Minibinder design against a Cytophagales DUF3108 protein

The target was a DUF3108 domain-containing protein from Cytophagales.

Target sequence: MLTCTRSFCQTVNQKYEIDIAGFRVGTMTVAQITSPGSVVYDQISDVEFWFFGKIKVYYKTVSRHDPTSRQLLHSDIDALSNHGNYQSDIIWKKDHYDINVRQYKYERKAIEPNPIDFTTMRLYFEEPVGRTRVFAEYFGNYATIEPTKKGSYRIRIDDREDEYFYTKGKLVKIIKKNPIKNFVIRSIE

Starting binder sequence: SKDELKVAFLAEVILNFLGRGYPSEDELKEIFLDEAKEFGMDEDEAKELFKEVMKELKKIFGEAD

Backbone model:
């Protein structure tokens, strides 16, 4: 018989809407699940709307960390669209990570010998005060963090830029830069 | 059809956006042309259609002047 006492598991959920040009096109849910054996981050983004036809996109990241050291142990990144399915993983071995990122028009296979603890999944739950970089699971590599004059944080990797907005330490909005109209991910809970 | 191509293009753009962030305009063109090739479209026709798609997207989803 499987037994799990809920008194040893703590879950923090956050829900966001995904907006383009003021239209809600989907939702993003994130969870931080703390137990004696791990801290797990779970993100699901689900986009479905009608434009020329039905657009359907699903994105999921599951990242598991050591509860004491906060070291990333394993990350799985799954993506599904109308056209293709993509899967990446990042796995800690005894003394290094095997990074196997395979996403649409982006691939990275790498060995990372240094432990990783501060990742983009943590940005949903922790304001990055004083931090200058964050490991981006999607890219399998580090992004830079730059505070802005308005008190937000600019996250950059390659030619990509996102801006994270916190109010009293809580993430309330993400603006994803794009040439048409910025995508806005906005807290709804 | 042209609508199916537009759907495939936007789905891949949104997938990229949710993971990596939004591609540059040059990368958007590359994504579109790659999808158009899979649909069997001539490259010159695809470049013209891309211009029309981007104009439509900017008109519908773009910033007001």
């Amino acid at each position: 018989m499987l037994t799990c006492t809920r008194s040893f598991c703590q879950t923090v959920n956050q829900k966001y809407e995904i907006d383009i040009a003021g239209f809600r096109v989907g939702t993003m849910t994130v969870a931080q699940i703390t137990s004696p054996g791990s801290v797990v981050y779970d993100q699901i983004s689900d986009v479905e709307f009608w434009f020329f036809g039905k657009i359907k996109v699903y994105y999921k990241t599951v990242s598991r960390h050591d509860p004491t050291s906060r070291q990333l142990l394993h990350s799985d990144i799954d993506a599904l669209s109308n056209h293709g399915n993509y899967q990446s993983d990042i796995i800690w071995k005894k003394d290094h990570y095997d990074i196997n990122v395979r996403q649409y028009k982006y691939e990275r296979k790498a060995i990372e010998p240094n432990p990783i603890d501060f990742t983009t999944m943590r940005l949903y739950f922790e304001e990055p005060v004083g931090r200058t970089r964050v490991f981006a699971e999607y890219f399998g590599n580090y992004a830079t963090i730059e505070p802005t004059k308005k008190g937000s944080y600019r996250i950059r990797i390659d030619d990509r830029e996102d801006e994270y907005f916190y109010t009293k330490g809580k993430l309330v909005k993400i603006i994803k830069k794009n040439p048409i109209k910025n995508f806005v991910i906005r807290s709804i809970e | 059809s042209k609508d199916e191509l537009k759907v495939a293009f936007l789905a891949e753009v949104i997938l990229n956006f949710l993971g990596r962030g939004y591609p540059s305009e040059d990368e958007l063109k590359e994504i579109f042309l790659d999808e158009a090739k899979e649909f069997g479209m001539d490259e010159d026709e695809a470049k013209e259609l891309f211009k029309e798609v981007m104009k439509e997207l900017k008109k519908i989803f773009g910033e007001a002047d």

All complex structures and all effects on binding described here were computed, not measured.

Trial 1. The binder received methionine in place of Asn16 and tyrosine in place of Phe61, a pair predicted to be neutral. The starting design could not be placed reliably on the target. Here Met16 lay against target Tyr104, and Tyr61 against target Ile20, Ala21 and Phe51, but these contacts brought no advantage. The starting sequence remained the working design.

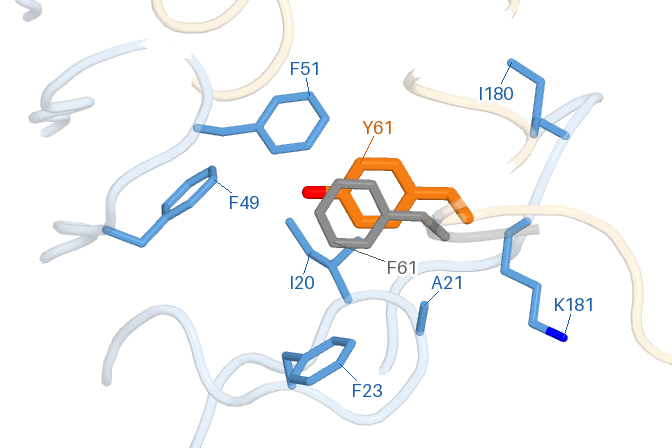
Tyrosine in place of Phe61 near target Ile20, Ala21 and Phe51, with the old side chain gray, the new one orange and target residues blue. Only one of the repeated predictions is pictured each time, with dashes for its possible hydrogen bonds; the text follows the consensus of the predictions, so the two can differ.

Trial 2. Serine in place of Leu15 and tyrosine in place of Glu56 left predicted affinity about the same. The model again gave no dependable binding position, so there were no contacts to interpret. Neither edit was kept.

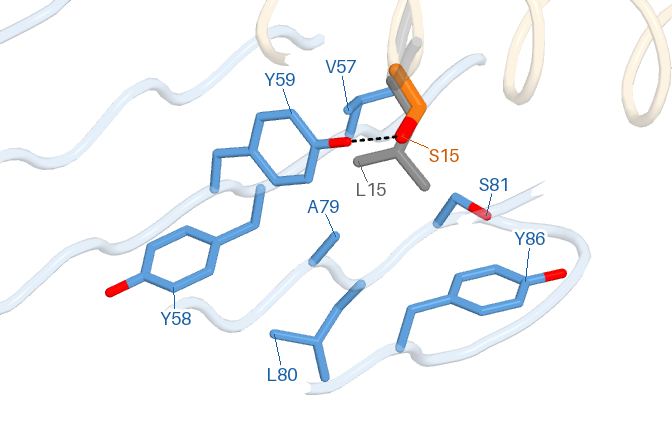
Serine in place of Leu15, with target Val57, Tyr59 and Tyr86.

Trial 3. Lysine in place of Arg20 and threonine in place of Asp34 were predicted to be neutral. The binder's placement remained uncertain, so the trial said little about either position, and both edits were dropped.

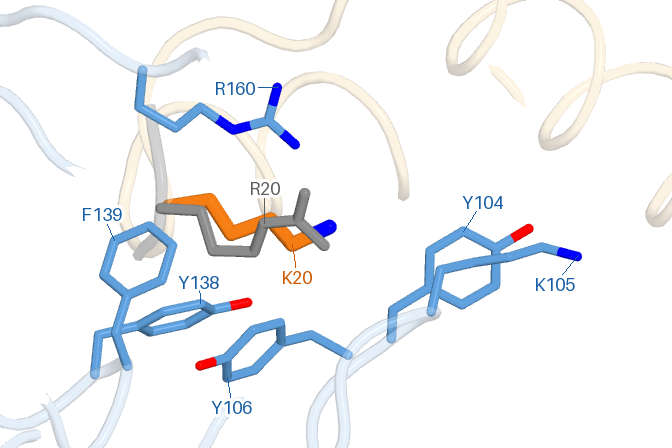
Lysine in place of Arg20, with target Tyr104, Tyr138, Phe139 and Arg160.

Trial 4. Serine in place of Tyr22, methionine in place of Ile31 and glutamine in place of Ile60 gave a predicted gain and became the working design. The binder now had a defined placement. Its loop residue Ser22 hydrogen-bonded to target Arg160 through its backbone, and to the backbone of target Lys177 through its hydroxyl. Met31 in helix 2 rested on target Tyr104 and Lys105, and Gln60 in helix 3 on target Phe51. No edit could be credited alone.

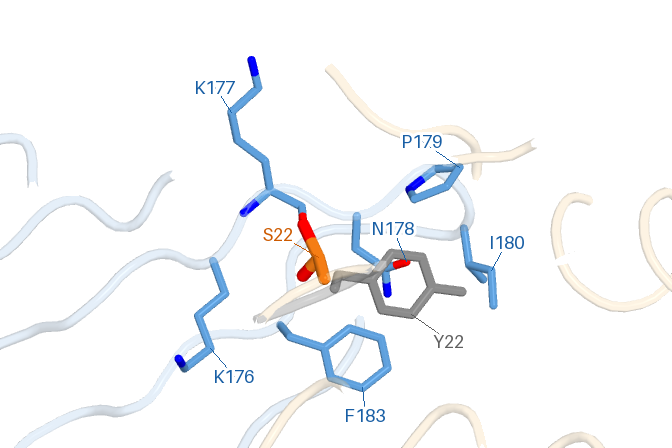
Serine in place of Tyr22, with target Lys177, Asn178 and Pro179.

Trial 5. With leucine in place of Pro23 and glutamine in place of Glu56, predicted affinity increased, and both were kept. Pro23 had only grazed the target, whereas Leu23 formed a backbone-to-backbone hydrogen bond with target Lys177. Replacing proline supplies an amide hydrogen and frees the backbone, which may have allowed this pairing. Gln56 made less contact with target Phe52 than Glu56 had, although its effect was not isolated.

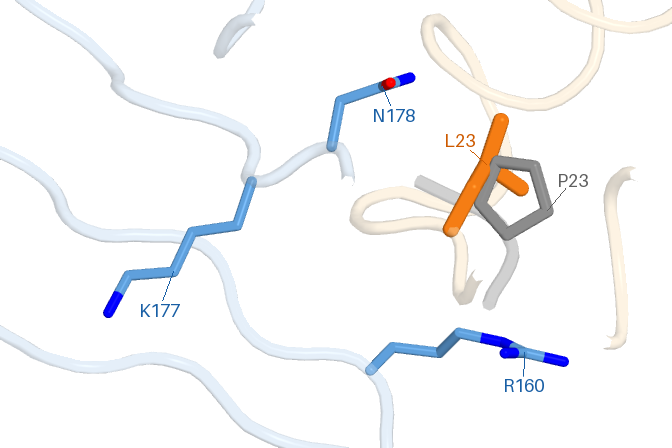
Leucine in place of Pro23, with target Arg160, Lys177 and Asn178.

Trial 6. Methionine in place of Leu10 and isoleucine in place of Arg20 made a poorer predicted binder, which was set aside. Met10 retained leucine's hydrophobic partners. Arg20 had hydrogen-bonded to the backbone of target Tyr104 and lain against target Tyr138 and Phe139. Ile20 lost that bond and met target Phe139, Ile157 and Asp162. Losing arginine's reach and polar tip plausibly outweighed any relief of repulsion from target Arg160.

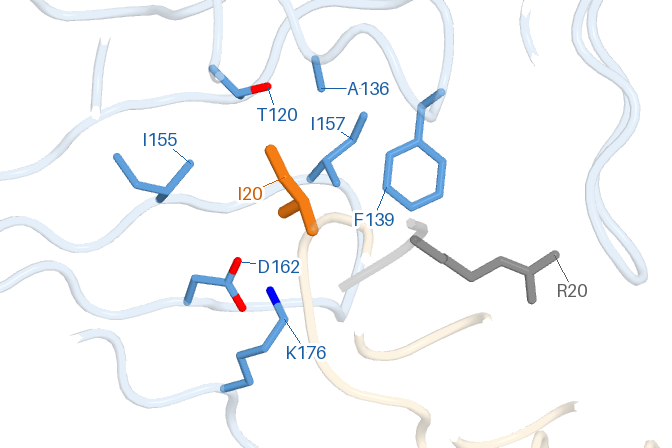
Isoleucine in place of Arg20, with the old binder overlaid on the new pose, near target Phe139, Ile157 and Asp162.

Trial 7. Serine in place of Ala11 was predicted to be beneficial and was carried forward. This helix 1 alanine had simply touched target Asn82. Serine also reached target Ser81 and hydrogen-bonded to the backbone of target Asn82. A hydroxyl probably suited this polar loop because it added a bond with little extra bulk.

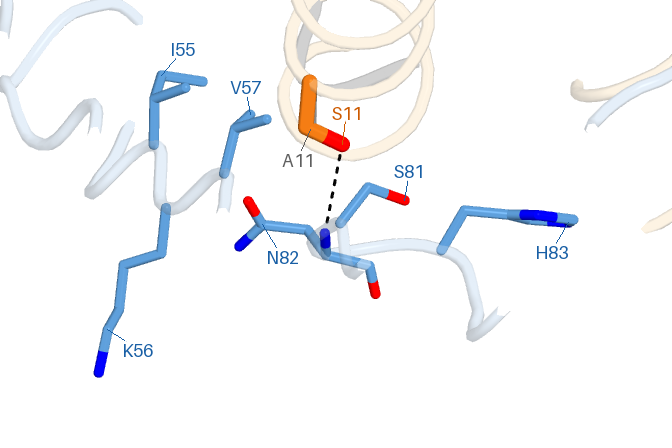
Serine in place of Ala11, with target Ser81, Asn82 and His83.

Trial 8. Leucine in place of both Asn16 and Gln56 brought no clear change in predicted affinity. Leu16 settled against target Tyr104, which asparagine had only brushed, while Leu56 largely lost glutamine's contact with target Phe52. These effects may have cancelled, or both may have been small. The working design was unchanged.

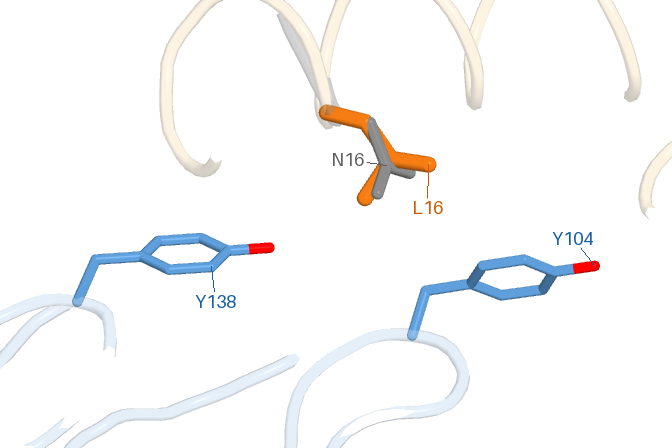
Leucine in place of Asn16, with target Tyr104 and Tyr138.

Trial 9. Leucine in place of Phe17 increased predicted affinity and joined the working design. Phe17 had leaned on target Lys176 and Phe183. Leu17 stayed against target Phe183, added target Asn178 and hydrogen-bonded through its backbone to target Lys176. Binder Ser11 also gained a bond to the side chain of target Asn82. The smaller leucine may have let helix 1 seat more closely.

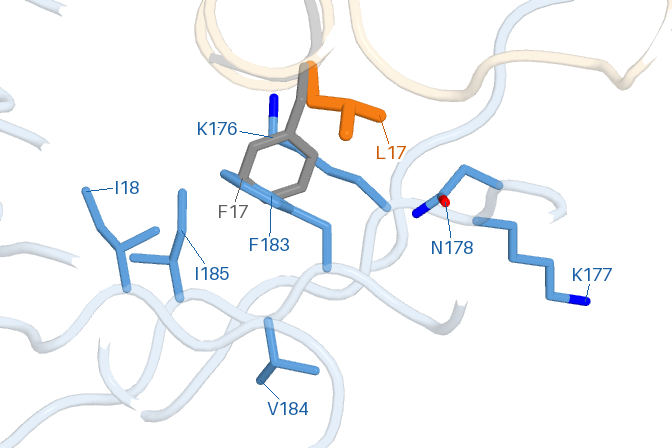
Leucine in place of Phe17, with target Lys176, Asn178 and Phe183.

Trial 10. Glycine in place of Val7, tyrosine in place of Ser22 and histidine in place of Glu38 produced a large predicted loss and were discarded. Gly7 gave up most of valine's packing against target Phe52, Gly53 and Ile55, and glycine also tends to destabilize helices. Tyr22 touched the target but lacked the hydrogen bonds Ser22 had been making to target Glu161 and Asp162. Position 38 had no consistent contact before or after, making the other two edits the likelier causes.

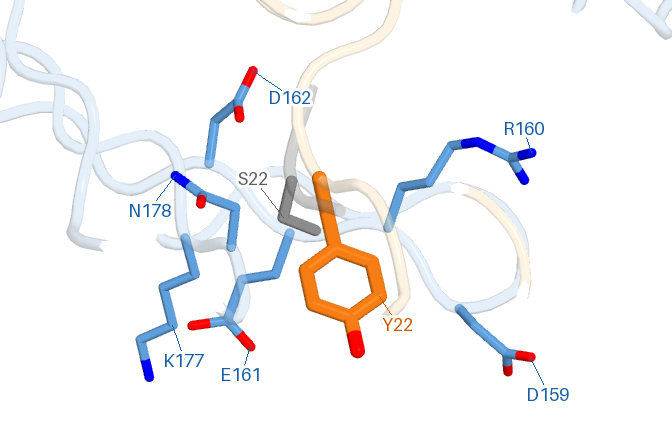
Tyrosine in place of Ser22, with target Arg160, Glu161, Asp162 and Lys177.

Trial 11. Arginine in place of Leu28 was predicted to be strongly deleterious and was not kept. From helix 2, Leu28 had covered target Pro179 and Ile180, while Arg28 met only the proline. The backbone bond between binder Leu23 and target Lys177 disappeared, as did the bond from Ser11 to the side chain of target Asn82. A charged group on this nonpolar patch probably disturbed the wider fit.

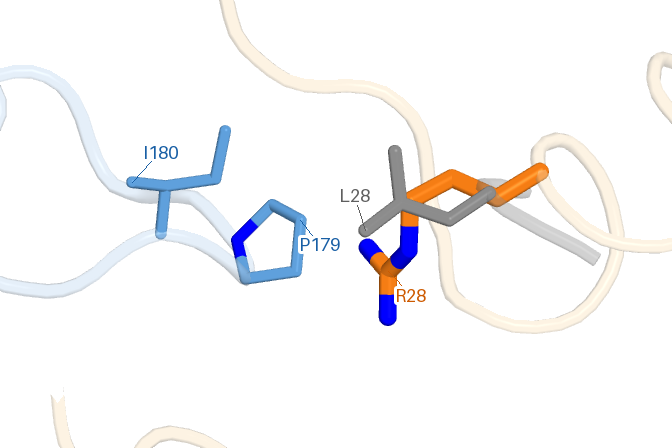
Arginine in place of Leu28, with target Pro179 and Ile180.

Trial 12. Leucine in place of Glu12 and arginine in place of Glu30 were predicted to be neutral and were not adopted. Leu12 traded hydrogen bonds with target Ser81 and Tyr86 for packing against target Tyr104, and Arg30 lost the salt bridge to target Lys105. New contacts from binder Asp34 to target Lys105 and from binder Glu35 to target Tyr104 may have compensated.

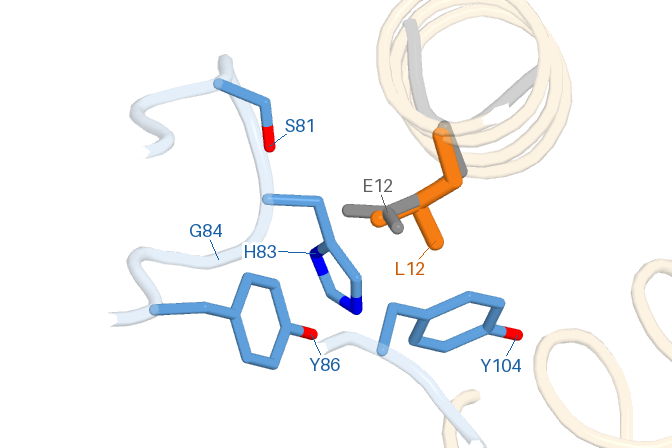
Leucine in place of Glu12, with target Ser81, Tyr86 and Tyr104.

Trial 13. With tryptophan in place of Leu18 and threonine in place of Glu35, predicted affinity decreased, so the working design stood. Trp18 kept contact with target Ser45 and Tyr59, hydrogen-bonded to that serine and reached target Met28 and Ile185, but left target Phe183. Thr35 met target His83. Elsewhere, binder Leu28 parted from target Ile180 and binder Phe61 from target Phe23. The bulky indole may have gained local contacts by shifting the rest of the binder, though neither edit was tested alone.

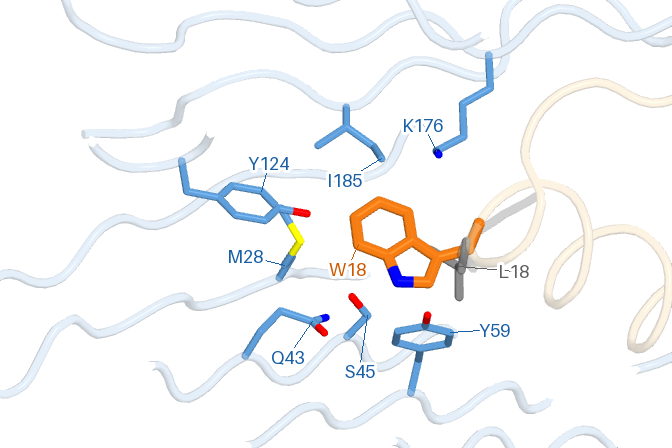
Tryptophan in place of Leu18, with target Met28, Ser45, Tyr59 and Ile185.

Trial 14. Methionine in place of Leu28 and threonine in place of Glu38 gave a comparable predicted binder, which was not carried forward. Position 38 still made no lasting contact. Met28 covered target Pro179 and Ile180 as leucine had, suggesting that this site accepted nonpolar chains of similar size. The bond from Ser11 to the side chain of target Asn82 vanished here too, so its loss alone was unlikely to explain trial 11.

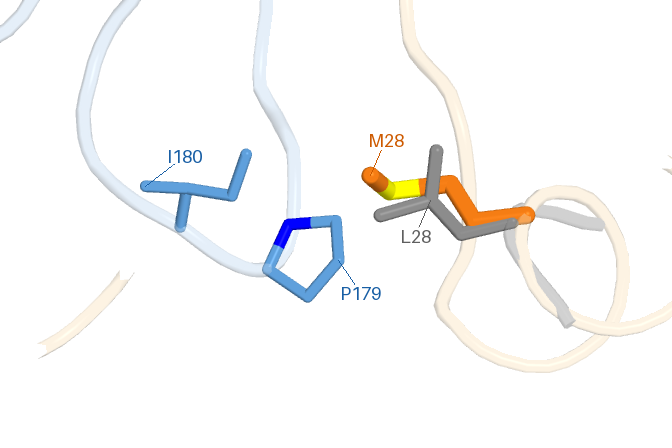
Methionine in place of Leu28, with target Pro179 and Ile180.

Trial 15. Isoleucine in place of Glu35 and arginine in place of Lys58 yielded a predicted gain, and both were kept. The old side chains had only skimmed the target. Ile35 now packed against target His83, and Arg58 hydrogen-bonded to the backbone of target Pro179. Binder Glu12 and Arg20 gained bonds to target His83 and Tyr138, respectively, while binder Glu30 lost its salt bridge. Either edit, or both, could have been responsible.

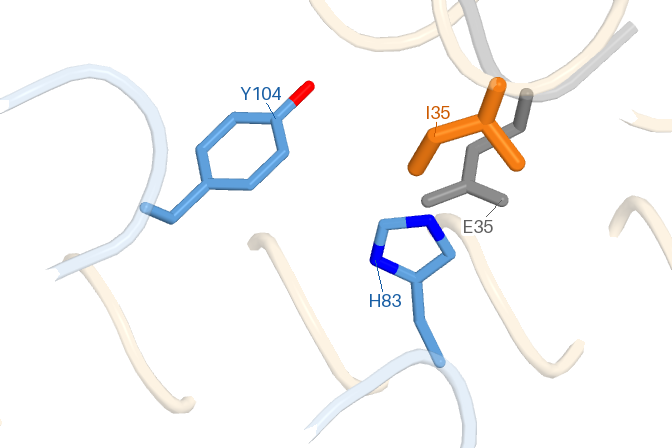
Isoleucine in place of Glu35, with target His83 and Tyr104.

The working design after trial 15 was the best overall, a far better predicted binder than the start, with a confidently modelled interface. It carried Ser11, Leu17, Ser22, Leu23, Met31, Ile35, Gln56, Arg58 and Gln60.

Final binder sequence: SKDELKVAFLSEVILNLLGRGSLSEDELKEMFLDIAKEFGMDEDEAKELFKEVMKQLRKQFGEAD

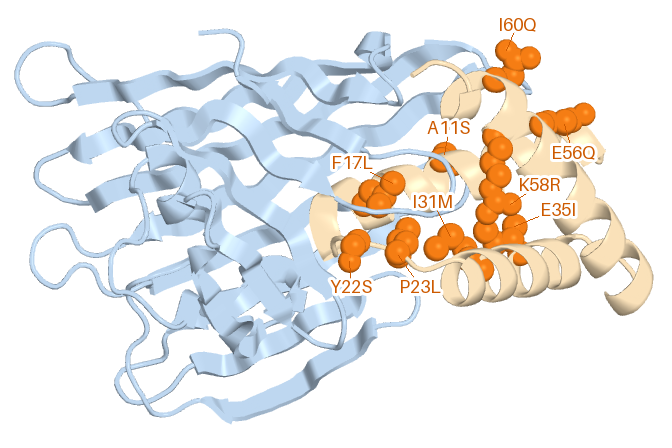
The final complex, with the target pale blue, the binder pale orange and side chains that differ from the start as orange spheres.

Overall, the predictions favored a binder with a largely aliphatic face on helix 1. Val7, Leu10, Ile14, Leu15, Leu17 and Leu18 covered a target surface including Phe49, Phe52, Ile55, Val57, Tyr59 and Phe183. Binder Leu57 and Phe61 extended that cover to target Phe51 and Ile180, and position 28 suited leucine or methionine beside target Pro179.

Around this core, the predictions favored hydrogen bonds to the target's backbone, from small serines at binder positions 11 and 22, the main chain at 23, and arginines at 20 and 58. Only the gains from Ser11 and Leu17 were isolated by single edits. The clearest thing to avoid was arginine at position 28. With less certainty, because they came alongside other edits, the predictions also disfavored glycine at 7, tryptophan at 18, isoleucine at 20 and tyrosine at 22.